The target is a bacterial helix-turn-helix conjugative transposon-like domain-containing protein.

Target sequence: MEKKDAQTTIPDNEFAELILAAKAHDSTAIIKLIELFEDDIKRLSKFIYLPDEEAVAEITTEFLEFVMQGEL

Starting binder: SNLRRVLAPLAVGAAVAAVVKRGPGGARPETVQELIEMAEESIRELERFGLHRTARRFRRLLRKLRRVRAEAIRRAAQ

The predicted pose of the binder on its target:
């Protein structure tokens, strides 16, 4: 029984590697992050006073900027 | 999985940034207040995960979001 279950924080390999690849402008990693984020952003589009497609695009843009410039 | 638990707070932060960038035009104070409450919860989640720099960034965005709400209220009163 190894002590490997102390990972209640960010998933080390999968998420961290996606973020690092996206910061390096890996298109596949960026697309994968957007796909993973899409359901959450759709629920949040109601907070933007815009048509749904435009609201989704604006939140997606901010998400990518956050990823590219964040400490993640 | 832990991946989804981090994505939800990040999504809230992205929505906050989008609202802040748009400013008060078209914003309803009660809708902005709901997003403020979600952002406060998201900051607590980020701190629990040890993402302190991200949480600090969200706090700065949250201060701006509160100004958007205040301005939306002021404009509605005029």
């Amino acid at each position: 029984m190894e002590k490997k279950d102390a990972q209640t924080t960010i998933p080390d390999n999968e998420f961290a590697e996606l973020i690092l690849a996206a910061k390096a402008h890996d298109s596949t990693a960026i697309i994968k992050l957007i796909e993973l984020f899409e359901d959450d952003i759709k629920r949040l589009s109601k907070f933007i006073y815009l048509p749904d497609e435009e609201a989704v695009a604006e939140i997606t843009t901010e998400f990518l900027e956050f990823v590219m410039q964040g400490e993640l | 999985s832990n991946l989804r638990r981090v994505l939800a707070p990040l999504a809230v932060g992205a929505a906050v940034a989008a609202v802040v960038k748009r400013g008060p035009g078209g914003a309803r104070p009660e809708t902005v207040q709901e997003l403020i409450e979600m952002a406060e919860e998201s900051i607590r989640e980020l701190e629990r995960f040890g993402l302190h720099r991200t949480a600090r960034r969200f706090r700065r965005l949250l201060r701006k979001l509160r100004r958007v709400r205040a301005e939306a209220i002021r404009r509605a009163a005029q």

All structures and outcomes here are computed predictions, untested by experiment.

The first step makes two mutations in the binder, p.Leu51Val in a loop and p.Arg69Phe in helix 3. Neither original residue has a lasting contact with the target. Predicted binding is essentially unchanged, so the starting design remains the running best. Val51 rests against target Glu71 and Phe69 finds no regular partner; gains and losses elsewhere may cancel.

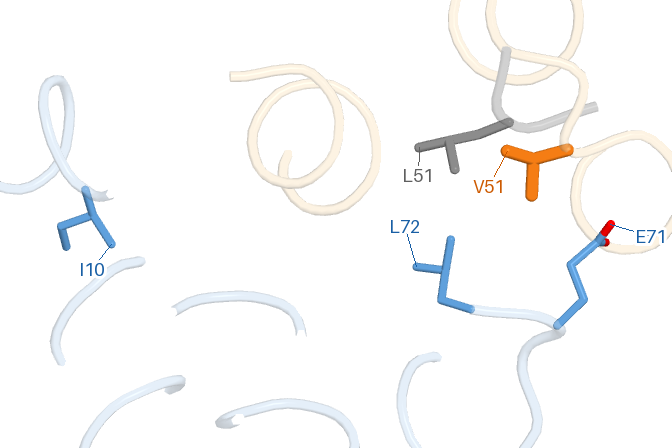
The site of p.Leu51Val, with the old side chain gray, the new one orange, and target Ile10, Glu71 and Leu72 blue. Throughout, dashed lines are the polar contacts of just the one model drawn; the text counts only contacts that most of the models share.

In helix 1, p.Leu3Arg replaces a leucine lying on target Phe15, and p.Lys21Tyr replaces a lysine salt-bridged to target Glu62 and Glu65. The pair comes out level in the prediction and is not kept. Arg3 only grazes target Gln7, and Tyr21 target Glu62. A new salt bridge from binder Arg4 to target Asp39 may help compensate.

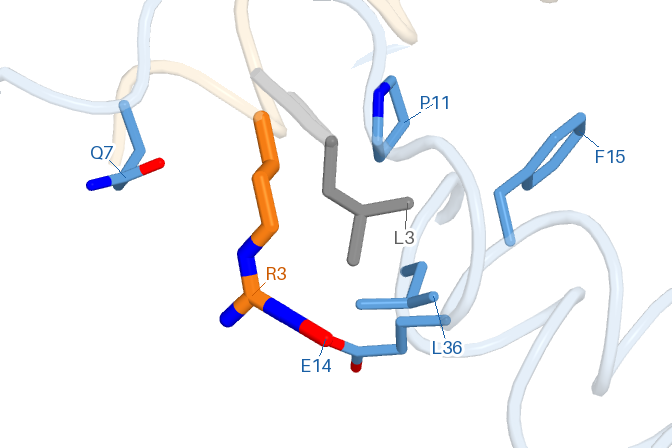
Mutation p.Leu3Arg, shown with target Gln7, Glu14 and Phe15.

Next, p.Arg22Tyr changes a helix 1 arginine that lies against target Leu50 and Glu58, forming a salt bridge with the latter. The calculation favors it, and it becomes the running best. Tyr22 keeps both neighbors and hydrogen bonds to Glu58. A ring tipped with a hydroxyl plausibly suits this partly hydrophobic, partly acidic patch.

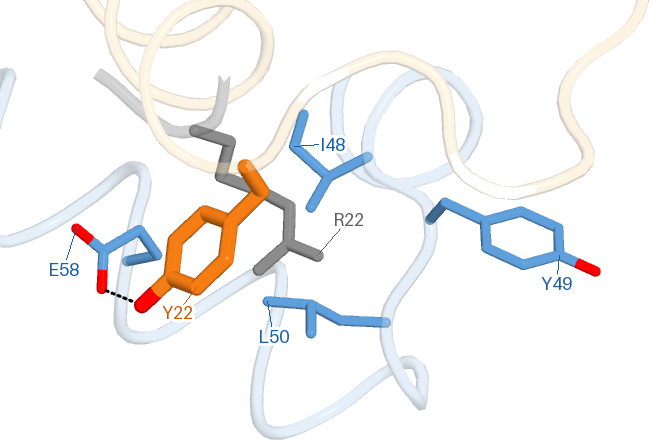
Mutation p.Arg22Tyr beside target Ile48, Tyr49, Leu50 and Glu58.

Binder Leu10, in helix 1, now touches target Phe63, Phe66 and Leu72. With p.Leu10Ile, predicted binding hardly moves, and leucine stays. Ile10 loses Phe66 but holds the others, which suggests some tolerance for hydrophobic shape here.

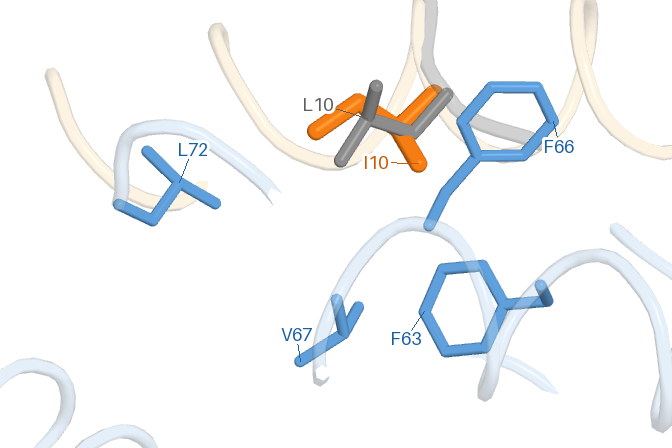
Target Phe63, Phe66, Val67 and Leu72 around p.Leu10Ile.

The mutation p.Ala15Gln lengthens a helix 1 side chain seated against target Leu44 and Ile59. It is strongly disfavored by the calculation. Gln15 touches target Leu44 and Ile48, while binder Tyr22 loses its hydrogen bond and binder Glu34 its salt bridge to target Lys46. A larger, polar group probably fits poorly on this hydrophobic surface and shifts the binder.

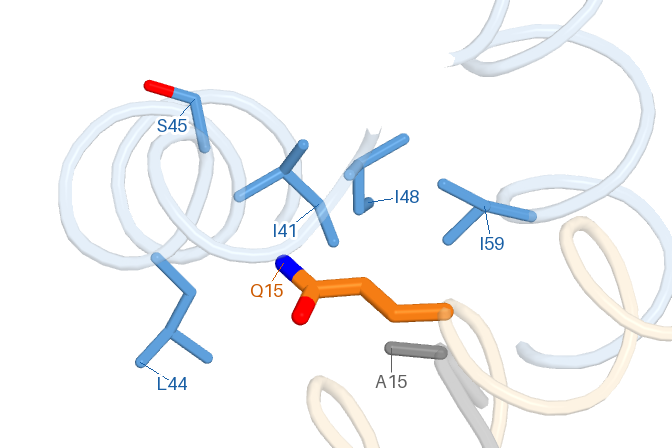
Mutation p.Ala15Gln among target Leu44, Ile48 and Ile59.

The following step combines p.Leu10Glu, at the contact with target Phe63, Phe66 and Leu72, and p.Ala15Ile, at the contact with target Leu44 and Ile59. The variant comes out far behind in the prediction. It cannot be placed reliably on the target, so its contacts are unknown. Charge among aromatic rings, added bulk at binder position 15, or both could be responsible.

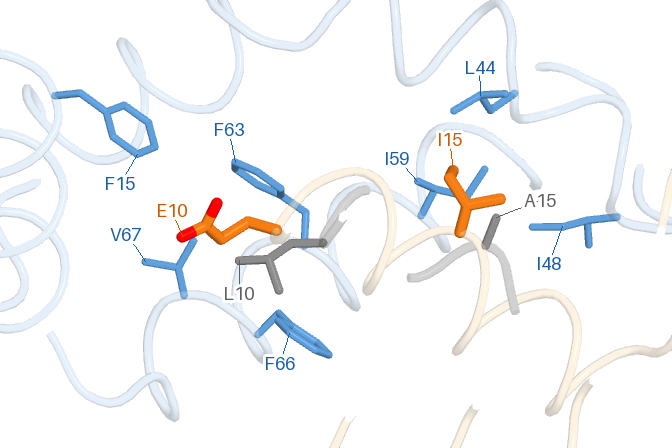
Mutations p.Leu10Glu and p.Ala15Ile with target Leu44, Ile59, Phe63 and Phe66.

In helix 2, p.Leu35Met replaces a leucine that leans on target Phe47. Predicted binding is weaker. Met35 still meets that ring, but the salt bridge between binder Glu34 and target Lys46 disappears. The flexible methionine may support this region less well than a compact leucine.

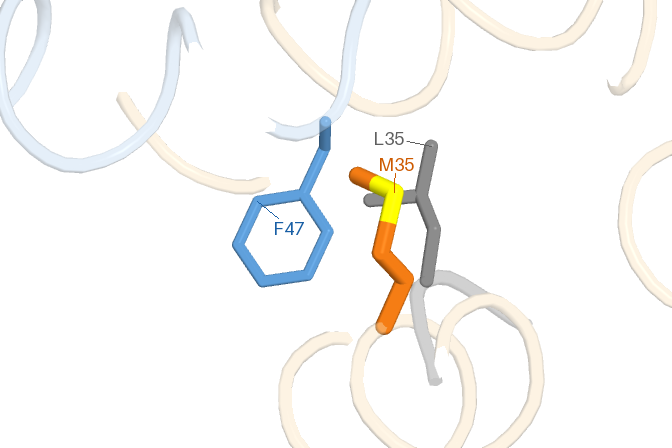
Mutation p.Leu35Met next to target Phe47.

Now p.Ala15Ile is tried alone, again replacing the methyl group that faces target Leu44 and Ile59. It is computed to be highly unfavorable. Ile15 keeps those partners, yet binder Arg57 and Phe58 in helix 3 lose target Phe66. Since polar and hydrophobic replacements both fare badly, size is the likely problem: alanine may let the helix sit close to the target.

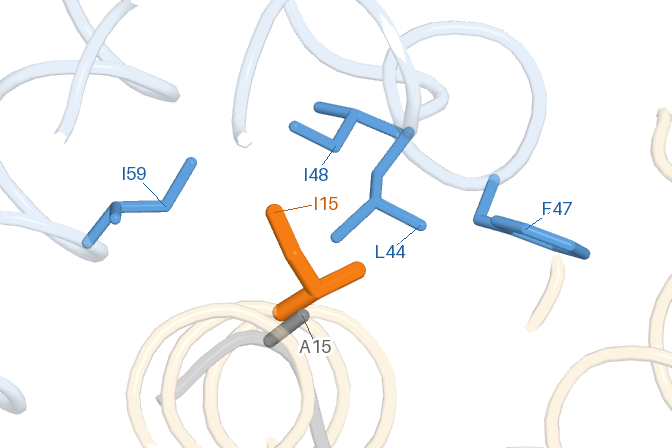
Mutation p.Ala15Ile with target Leu44, Phe47, Ile48 and Ile59.

The next step pairs p.Ala18Met in helix 1 with p.Leu51Val. In the running best, Ala18 touches target Ile48, and Leu51 touches target Glu71 and Leu72. The pair comes out ahead in the prediction, and both mutations join Tyr22 in the running best. Met18 spreads across target Ile48, Glu58, Ile59 and Glu62, Val51 keeps target Glu71, and the binder's N-terminal end gains contacts with target Asp12. Methionine's reach is an attractive explanation, although neither mutation is tested alone.

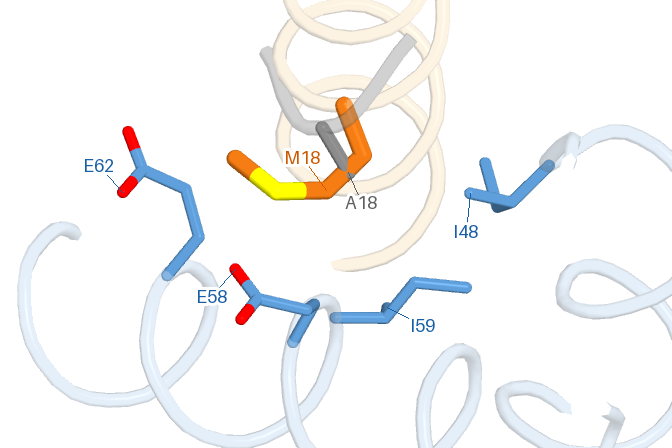
Target Ile48, Glu58, Ile59 and Glu62 around p.Ala18Met.

With p.Leu35Phe, an aromatic ring replaces the leucine beside target Phe47. Predicted binding is much weaker. Phe35 retains the contact, but binder Val12, Val19 and Glu34 part from target Leu44, Ile48 and Phe47, respectively. Taken with the methionine result, this suggests that the site needs leucine's shape as well as its hydrophobicity.

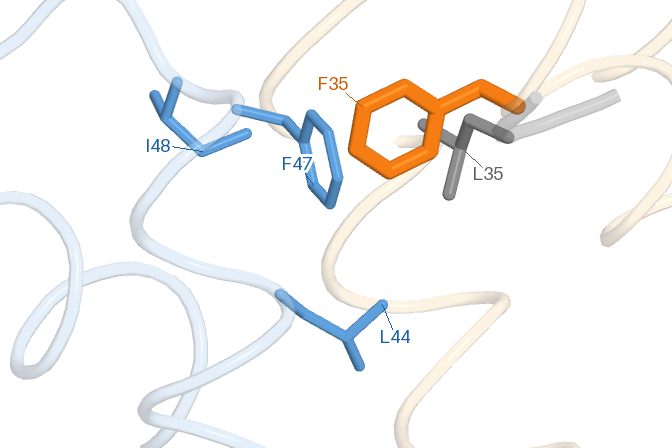
Mutation p.Leu35Phe with target Leu44, Phe47 and Ile48.

The mutation p.Met18Val shortens the side chain spanning target Ile48, Glu58, Ile59 and Glu62, while p.Gly23Val replaces a loop glycine that brushes target Tyr49. Together they are disfavored by the calculation. Val18 no longer reaches Glu62, and Val23 has no persistent partner. The cost could come from lost packing or from a stiffer loop.

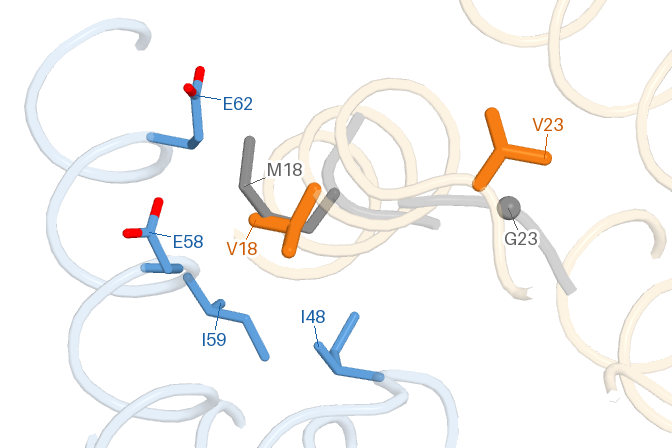
Mutation p.Met18Val beside target Ile48, Glu58, Ile59 and Glu62.

In helix 2, p.Met38Gln alters another residue resting on target Phe47. The calculation shows no clear preference, and methionine is retained. Gln38 instead hydrogen bonds to target Arg43, apparently an even trade of packing for a polar contact.

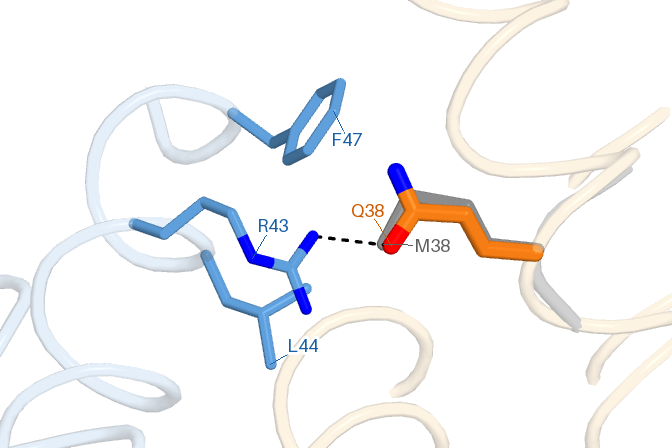
Mutation p.Met38Gln with target Arg43, Leu44 and Phe47.

Binder His52, in helix 3, hydrogen bonds through its backbone to target Glu71. After p.His52Tyr, predicted binding is about the same, and the running best stands. Tyr52 makes the same bond, although binder Tyr22 loses its bond to target Glu58. A main-chain contact presumably depends little on the side chain.

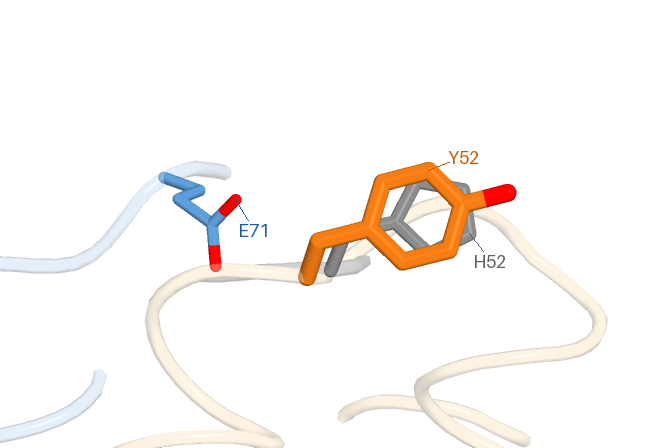
Mutation p.His52Tyr near target Glu71.

Another step joins p.Met18Ala, at the contact with target Ile48, Glu58, Ile59 and Glu62, to p.Tyr22Gln, at the contact with target Leu50 and Glu58. The result falls far behind in the prediction. Ala18 touches only Glu58, and Gln22 turns to target Tyr49, lying against it and hydrogen bonding to its backbone. Trimming two neighboring side chains probably loosens this end of helix 1, though their shares cannot be separated.

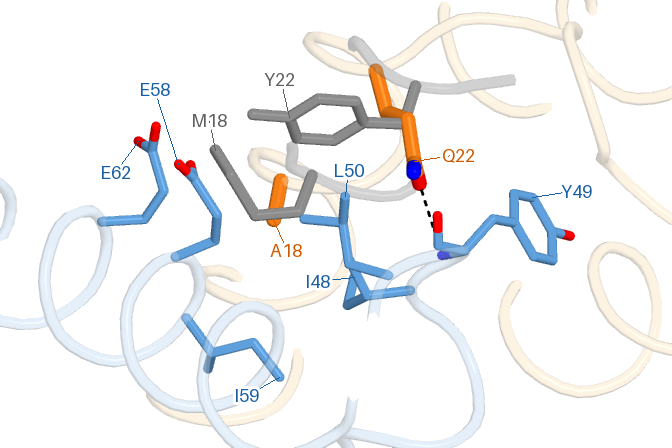
Mutations p.Met18Ala and p.Tyr22Gln with target Ile48, Tyr49, Leu50 and Glu58.

Prolines enter with p.Arg4Pro and p.Val51Pro. Arg4, early in helix 1, lies on target Phe15 and Phe37, and Val51 on target Glu71. The combination is computed to be unfavorable. Pro4 keeps only Phe15, Pro51 moves to target Leu72, and binder residues 1 to 3 lose target Asp12. Proline restricts the backbone and may reshape the start of the helix, but the loop mutation could also contribute.

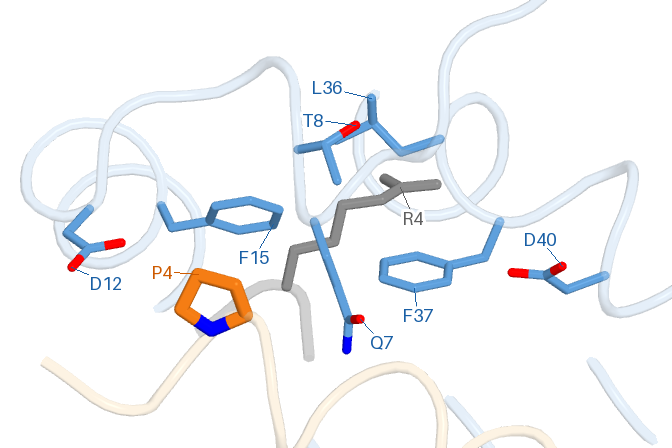
Mutation p.Arg4Pro with target Asp12, Phe15 and Phe37.

The mutation p.Val19Ser puts a small polar residue in helix 1, where valine contacts target Phe47 and Ile48. It is roughly neutral in the calculation and is not carried forward. Ser19 hydrogen bonds to the backbone of Phe47, and binder Gly23 and Gly25 form main-chain bonds with target Tyr49 and Phe47. These may offset the lost packing.

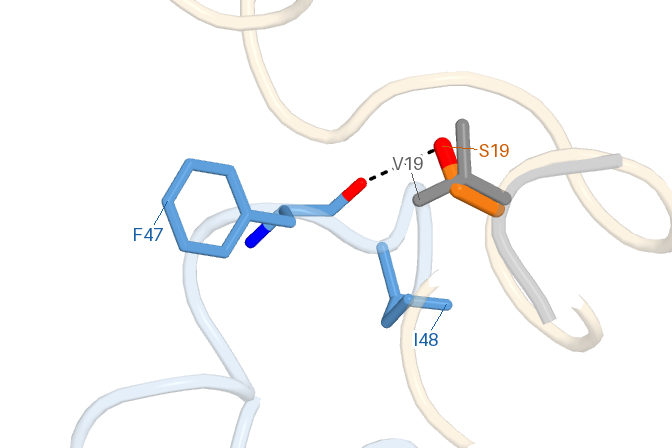
Mutation p.Val19Ser beside target Phe47 and Ile48.

Then p.Tyr22Gln is paired with p.Glu34Tyr in helix 2. Tyr22 engages target Leu50 and Glu58, and Glu34 lies along target Phe47. Predicted binding is weaker. Tyr34 stays on Phe47, Gln22 again turns to target Tyr49, and binder Met18 and Val19 lose some packing. Both variants carrying Gln22 fall behind, which is consistent with a useful tyrosine at that position, though neither isolates it.

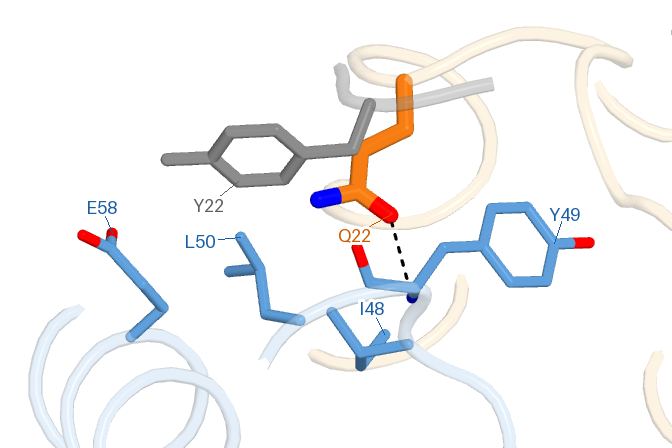
Target Ile48, Tyr49, Leu50 and Glu58 around p.Tyr22Gln.

The best design overall carries p.Ala18Met, p.Arg22Tyr and p.Leu51Val. It comes out far ahead of the starting binder in the prediction, and its interface is modelled with confidence.

Final binder: SNLRRVLAPLAVGAAVAMVVKYGPGGARPETVQELIEMAEESIRELERFGVHRTARRFRRLLRKLRRVRAEAIRRAAQ

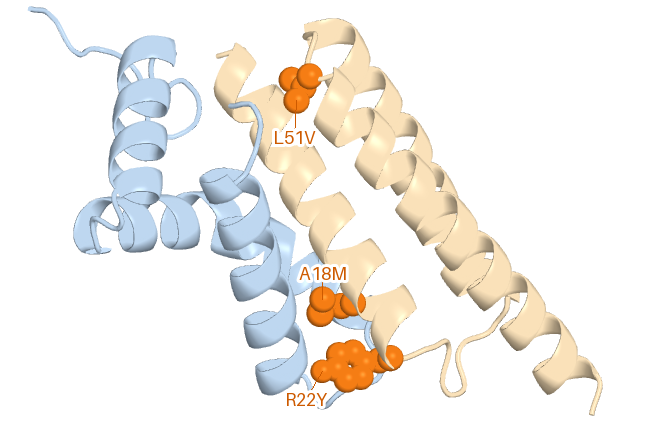
The whole final complex, with the target pale blue, the binder pale orange, and side chains that differ from the start as orange spheres.

The predictions favor a binder that lays helix 1 along the target's hydrophobic surface. Binder Leu3, Arg4 and Leu7 gather around target Phe15, while binder Leu10 and Ala14 meet target Phe63 and Phe66. Side-chain size appears decisive farther along the helix. The preferred pattern is a small alanine at position 15, against target Leu44; a long, flexible methionine at 18, reaching from target Ile48 to Glu62; and a tyrosine at 22, covering target Leu50 and hydrogen bonding to Glu58. Helix 2 adds support at target Phe47, with leucine preferred at binder position 35. Helix 3 contacts target Phe66 and offers backbone hydrogen bonds to target Glu71.

Binder positions 19 and 38 tolerate polar residues that find hydrogen-bond partners, and position 10 accepts isoleucine, all without predicted gain. The calculations argue most clearly against enlarging binder Ala15 or replacing binder Leu35 with methionine or phenylalanine. On the less direct evidence of paired mutations, they also discourage shorter side chains at 18 and 22, glutamate at 10, valine at 23, and prolines at 4 and 51.